# Notebook: a minibinder against a YCII-related domain-containing protein

The target is a bacterial YCII-related domain-containing protein.

Target sequence: MKFLCLAYGDEAGWNGLSDSEKKETLAQDKVIEERGNLMSAVQPTVTAVRNWDQKLHVTEGIEETHDLPLAGFSIIEAANVEEVIALVANTPCARANGVIEIRQLWNTSS

Starting minibinder: GKKRRTYDVENFQVSQFDEDGDVKRVVNVQLFPAENDDGTYSALINILPYEADEGLETQRVPFDGLTKEGLDEIRELVEELRRELEEEAAQ

Folding the sequences together gives this model.
């Protein structure tokens, strides 16, 4: 099964970690990446596209739909959600007053 | 199943770094408890050892039909594992 993991967190949360906690949480990112999982940080700038009723509207800038900005993502292949929880529990955003959202991908051949 | 629920998961990470500061080993352990409808308990232990030269090997240890005391014994086993891993990491 494949899971989309969305990491939400900010600089204040990151700066609240000790140096050893920062090192430990970054080590967990390496564990996930070394499995061959796709993982990346993302920039805070957003381009939003809406085309309701064939009226195309584009919004640029920082536009957030969460209390915290999206900081990164991963695509994790795992046997179940408990394994995904185990992999992400000690990642930066999970420990730094952020949150990891886990969403299973549709398991289809199309 | 249709309501939002919150539950606690026992979780720890033990990490070792080499003299260059690179990751040598990381072990993640979680215990997922559950109370069943029949009043028994279940537990799932995830053990995720990663070594830089060998990669990650995921282990899952399920327990079913536990009493509350049996679940507490599983918790103690996880605490013993934490101590052993921390002692190994300190060497």
């Amino acid at each position: 099964m494949k899971f989309l993991c969305l990491a939400y967190g900010d600089e204040a949360g990151w700066n609240g970690l000790s140096d050893s906690e920062k090192k430990e949480t970054l080590a967990q990112d390496k564990v996930i990446e070394e499995r061959g999982n796709l993982m990346s940080a993302v920039q805070p700038t957003v381009t939003a596209v809406r085309n309701w009723d064939q009226k195309l509207h584009v919004t640029e800038g920082i536009e957030e739909t969460h209390d915290l900005p999206l900081a990164g993502f991963s695509i994790i292949e795992a046997a179940n959600v408990e394994e995904v929880i185990a992999l992400v529990a000690n990642t930066p955003c999970a420990r730094a007053n952020g949150v990891i959202e886990i969403r299973q991908l549709w398991n289809t051949s199309s | 199943g249709k309501k939002r629920r919150t539950y606690d998961v026992e979780n720890f990470q033990v990490s070792q770094f080499d003299e260059d500061g690179d990751v040598k080993r990381v072990v993640n352990v979680q215990l997922f408890p559950a109370e069943n409808d029949d009043g028994t308990y279940s537990a799932l232990i995830n053990i995720l050892p990663y070594e830089a030269d060998e990669g990650l090997e995921t282990q899952r240890v399920p327990f079913d039909g536990l009493t509350k005391e049996g679940l507490d014994e599983i918790r103690e086993l996880v605490e013993e594992l934490r101590r052993e891993l921390e002692e190994e990491a300190a060497q």

The structures, contacts and binding changes described here all come from a structure prediction model's view of the interface; nothing was measured in the lab.

Step 1. The first substitution was Q13H, on the binder's first strand. Q13 hydrogen-bonded to the target's Q28 and lay against its N90. With histidine there, the design ranked lower, so Q13 stayed. H13 was modelled with hydrogen bonds to the target's E24 and N90, and it touched both residues, but the bond to Q28 was gone. Losing that amide partner may have mattered, though the contacts alone don't settle why the new bonds failed to compensate.

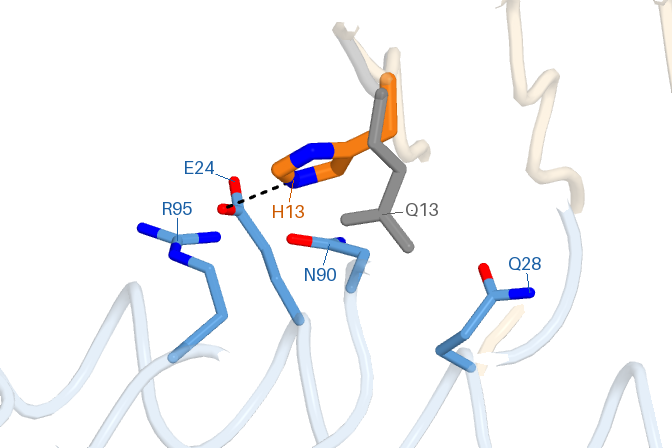
Q13H on the binder, with the old side chain in gray, the new one in orange and the target's E24, Q28, N90 and R95 in blue. Throughout, dashed lines are the polar contacts of just the one model drawn; a bond that most other predictions lack is treated as absent in the text.

Step 2. Next came N46V, on the third strand. N46 used its side chain to hydrogen-bond to the backbone of the target's E82. The calculation favored valine, and N46V was carried into the working design. V46 rested on the target's A86 instead. Elsewhere, the binder's R60 gained a hydrogen bond to the target's N80, while T58 lost one to E83. A likely reason is that a nonpolar side chain suits the small, nonpolar A86 better than a polar one does.

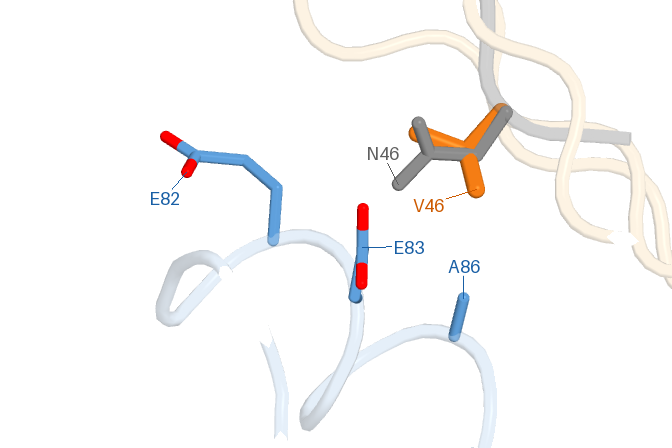
N46V on the binder, beside the target's E82, E83 and A86.

Step 3. N28R was tried on the second strand. N28 sat between two polar target residues, hydrogen-bonding to both Q28 and N90. Predicted binding became far weaker, and N28 was kept. The model no longer placed the binder with any confidence, so there are no trustworthy new contacts to describe. Arginine is much larger than asparagine and carries a positive charge; either property could be hard to fit where a compact, neutral side chain had been.

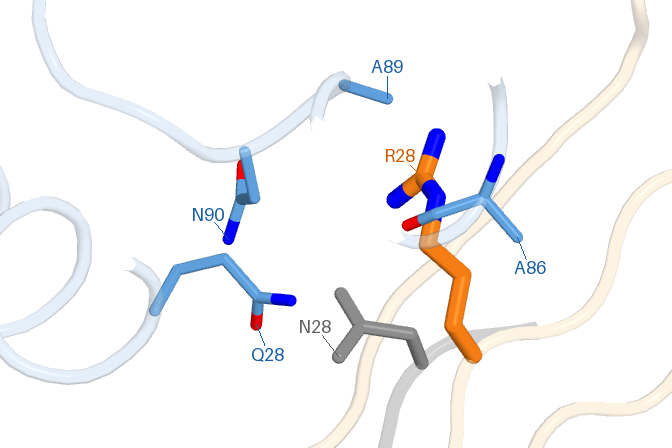
N28R on the binder, with the target's Q28, A86, A89 and N90 drawn nearby.

Step 4. The substitution F17M returned to the first strand, where F17 covered the target's K23 and A27. The working design kept its phenylalanine, because the methionine version ranked lower. M17 still touched K23 but no longer reached A27. Both side chains are hydrophobic, so the difference probably lies in the flat aromatic ring, which methionine's flexible chain doesn't replace.

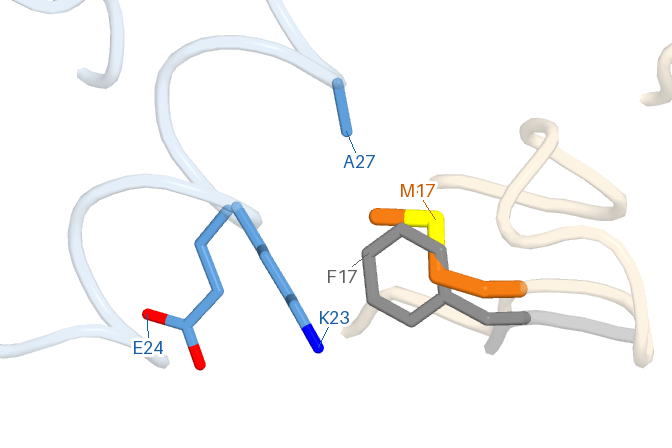
F17M on the binder, facing the target's K23, E24 and A27.

Step 5. Two substitutions were made together: S15V on the first strand and V26N on the second. S15 only grazed the target's E24, while V26 lay against V31. The pair left the ranking essentially level, and neither was carried forward. V15 made fuller contact with E24, and N26 kept its contact with V31 while adding a hydrogen bond to the target's Q28. Nearby, the binder's Q13 exchanged its bond to Q28 for one to the backbone of E24, and Y50 exchanged its packing against E34 for a hydrogen bond. These gains and losses may have offset each other, but the pair can't show what either substitution did alone.

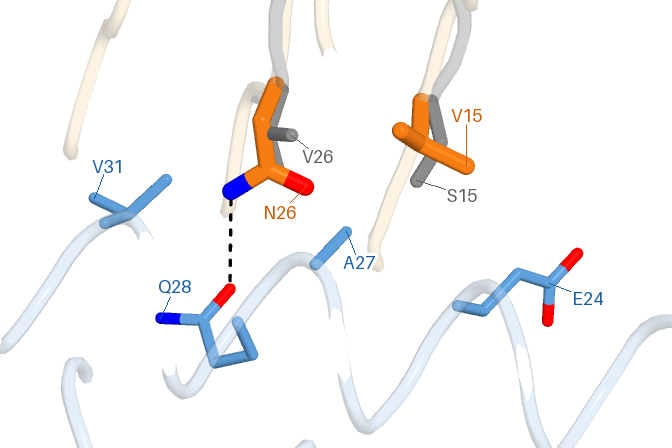
S15V and V26N on the binder, with the target's E24, A27, Q28 and V31.

Step 6. Position 28 was revisited with N28P. In the working design, N28 still held its hydrogen bonds to the target's Q28 and N90. Proline was strongly disfavored by the calculation, and asparagine stayed. P28 came only loosely near the target's Q28, A86 and N90, with neither hydrogen bond remaining. The binder's Q13 also turned from Q28 to the backbone of E24. Proline's side chain has no polar group to replace the lost amide, which probably explains at least part of the drop.

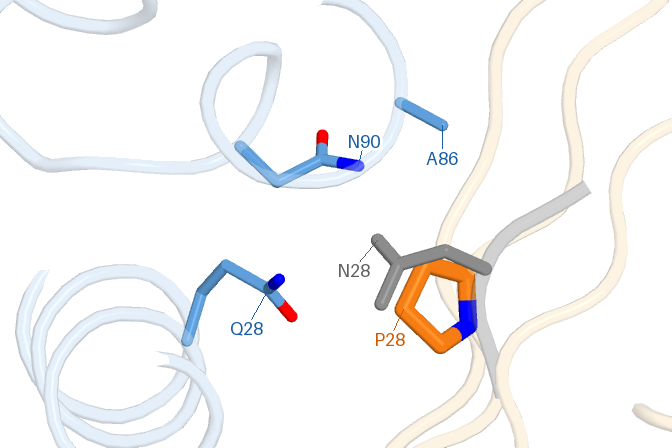
N28P on the binder, near the target's Q28, A86 and N90.

Step 7. S15V appeared again, this time with V23I in the loop between the first two strands. S15 had little contact with the target's E24, and V23 rested on A27. Together they gave stronger predicted binding, and both entered the working design. V15 settled against E24, while I23 covered A27 and also reached K30. The larger hydrophobic side chains probably bury more surface, but the credit belongs to the pair, since neither was tested alone.

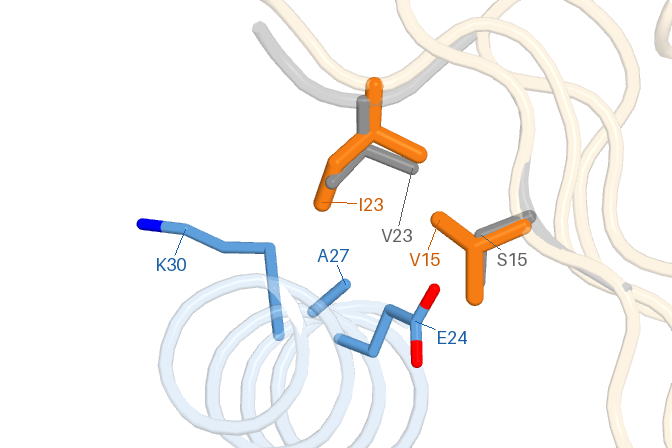
S15V and V23I on the binder, with the target's E24, A27 and K30.

Step 8. P62D was made on the fourth strand, at a residue with no lasting contact with the target. The ranking barely moved, and P62 was retained. D62 made no steady contact either. A side chain this remote from the target would be expected to have little direct influence, even when the change introduces a negative charge.

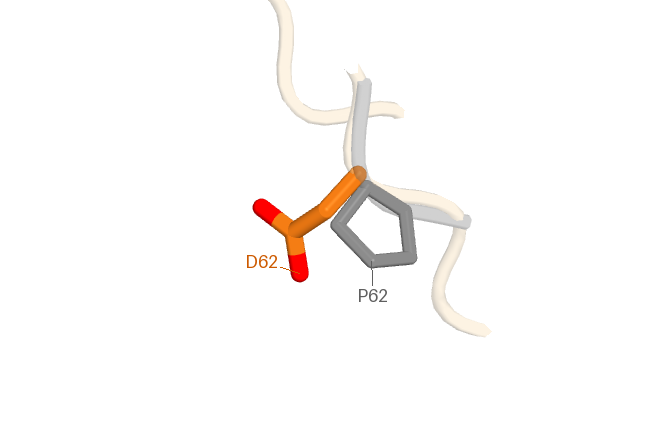
P62D on the binder, with no target residue close enough to be drawn.

Step 9. F32V and T58I were paired. F32, on the second strand, covered the target's E82 and I85; T58, in a loop, touched E83. Predicted binding was practically unchanged, so the working design kept F32 and T58. V32 lost steady contact with the target, and I58 continued to touch E83. Meanwhile, the binder's Q30 formed side-chain hydrogen bonds to the backbones of E82 and A86. Those bonds may have made up for the smaller side chain at 32, although the two substitutions can't be separated.

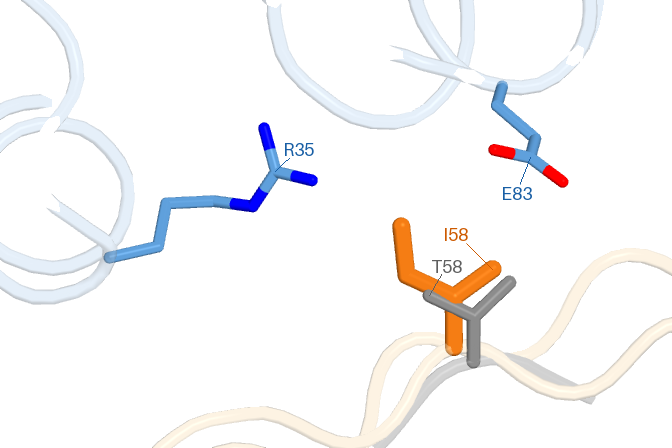
T58I on the binder, near the target's R35 and E83.

Step 10. Q13R brought a positive charge to position 13, where Q13 again hydrogen-bonded to the target's Q28 and touched N90. The design ranked far lower, and glutamine remained. As with N28R, the model gave no dependable placement for the binder, so no new contacts can be read from it. Arginine's extra length and charge may be poorly accommodated here, despite the acidic E24 nearby.

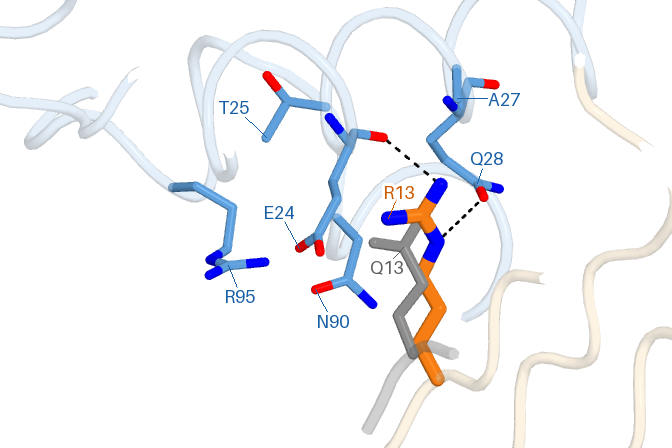
Q13R on the binder, with the target's E24, T25, A27, Q28, N90 and R95.

Step 11. R60N tested the fourth strand. R60 formed a salt bridge with the target's E83. Asparagine made no real difference to the ranking and was not carried forward. N60 replaced the salt bridge with a hydrogen bond to E83 and lay against it, while the binder's V46 gained contact with E82 and E83. A neutral polar side chain can still satisfy an acidic partner, which may be why removing the charge cost so little.

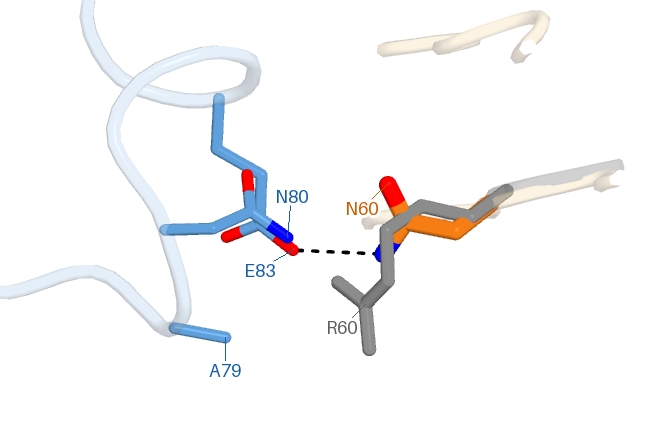
R60N on the binder, alongside the target's A79, N80 and E83.

Step 12. V15T examined one of the recently adopted residues. V15 rested on the target's E24. The calculation rated threonine about equal, and valine stayed. T15 kept the same contact with E24. The two side chains are similar in size, so this edge of the interface probably tolerates either one, polar or not.

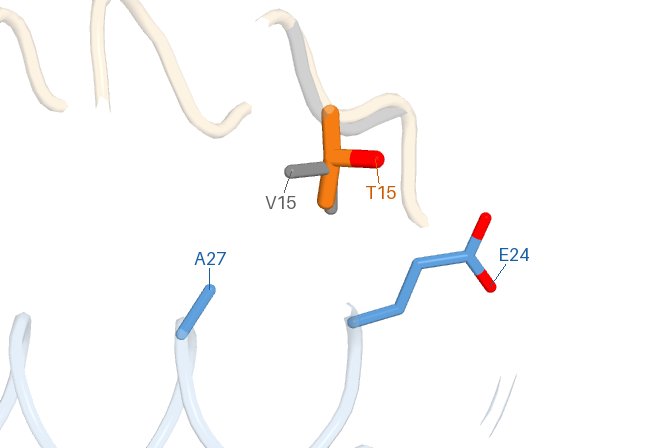
V15T on the binder, with the target's E24 and A27.

Step 13. Q30L was made on the second strand. In the working design, Q30 lay against the target's A86, without a steady hydrogen bond. Leucine ranked higher, and Q30L was carried forward. L30 covered both I85 and A86, although the binder's V46 gave up its own contact with A86. The probable gain is a hydrophobic match: leucine suits these nonpolar neighbors better than glutamine's polar amide.

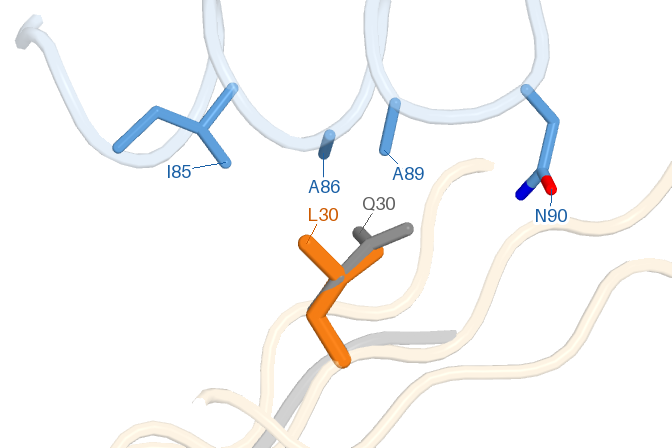
Q30L on the binder, with the target's I85, A86, A89 and N90.

Step 14. N28Q and F32R were introduced together. N28 hydrogen-bonded to the target's Q28 and N90, and F32 covered E82 and I85. Predicted binding fell sharply, and both original residues were kept. The binder's new Q28 retained the bond to N90 and touched A86, but lost the bond to the target's Q28. R32 formed a salt bridge with E82, which evidently did not rescue the design. The lost polar bond and the lost aromatic cover are both plausible causes, and this pair can't divide the blame.

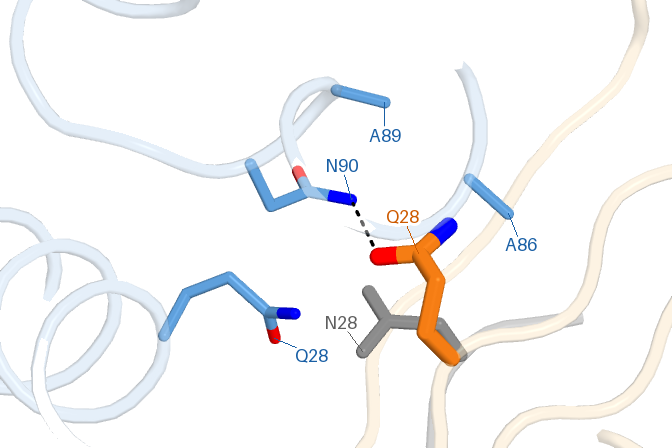
N28Q on the binder, near the target's Q28, A86, A89 and N90.

Step 15. L44I, on the third strand, was combined with R60K on the fourth. L44 touched the target's E82, while R60 hydrogen-bonded to N80 and formed a salt bridge with E82. The outcome was close to neutral, and neither substitution was adopted. I44 lost its steady contact, but K60 preserved the salt bridge and lay against N80. Keeping the positive charge probably helped hold the balance.

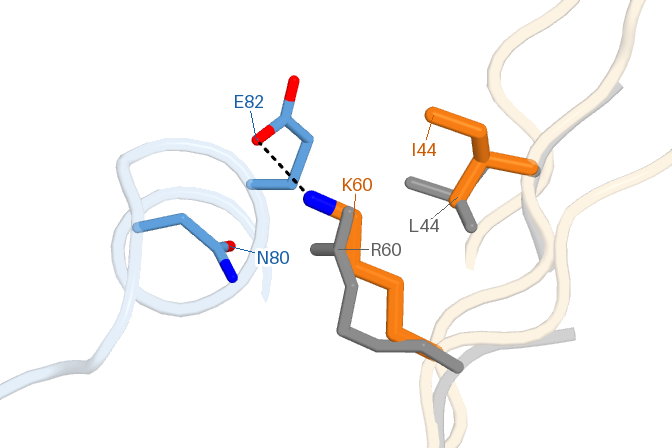
L44I and R60K on the binder, with the target's N80 and E82.

Step 16. N28Q was tried once more, now with Y50N on the third strand. N28 held the target's Q28 and N90 through hydrogen bonds, and Y50 covered V31 and E34. The pair ranked far lower, leaving the working design unchanged. The binder's new Q28 kept both bonds and added one to the backbone of A86, yet N50 touched only V31. Losing the broad aromatic side chain may have contributed, but the contacts don't fully explain so large a drop.

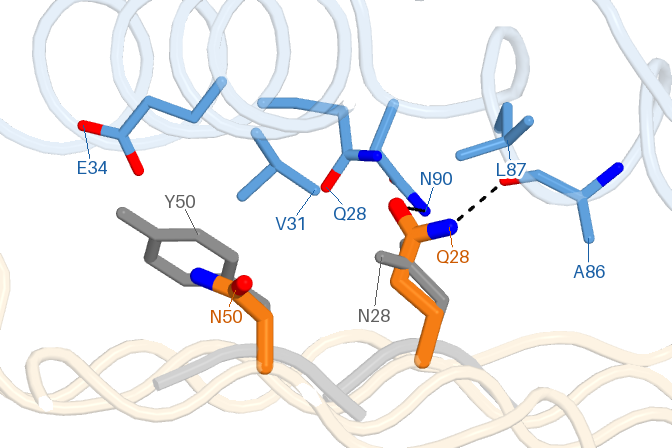
N28Q and Y50N on the binder, with the target's Q28, V31, E34, A86, L87 and N90.

The best design was therefore the one reached at step 13, carrying S15V, V23I, Q30L and N46V. It ranked far higher than the start, with a confidently predicted interface.

Final minibinder: GKKRRTYDVENFQVVQFDEDGDIKRVVNVLLFPAENDDGTYSALIVILPYEADEGLETQRVPFDGLTKEGLDEIRELVEELRRELEEEAAQ

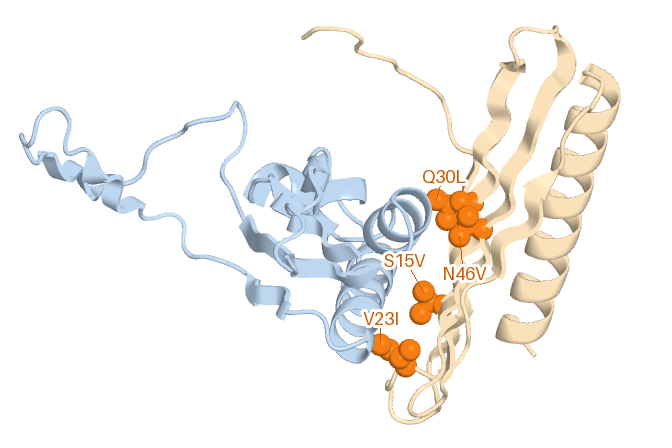
The whole final complex, with the target in pale blue, the binder in pale orange and the side chains that differ from the start as orange spheres.

What this target wants, according to the predictions, is a binder that pairs precise polar contacts with hydrophobic cover. At positions 13 and 28, they favor keeping Q13 and N28, which reach the target's Q28 and N90. Arginine was strongly disfavored at both positions, as was proline at 28. Glutamine at 28 appeared only in pairs that fell sharply, so it is a risk rather than a proven fault.

Around the target's I85 and A86, hydrophobic side chains are preferred: L30 and V46 each improved the ranking when introduced alone. F17 is better left aromatic over K23. I23 and V15 improved the design together, but their separate shares are unknown; threonine did about as well as valine at 15.

Y50 covers V31 and E34, and F32 covers E82 and I85. Both are sensible to keep, but their importance remains unresolved because each was changed only alongside another residue. At position 60, a partner for the target's acidic E82 or E83 seems useful, and arginine, asparagine and lysine all appeared in designs of similar rank. Position 62, away from the target, offers freedom but little expected gain.

The main things to avoid are bulky positive charge at 13 or 28, and the assumption that a new hydrogen bond or salt bridge will pay for a well-fitted contact that has been lost.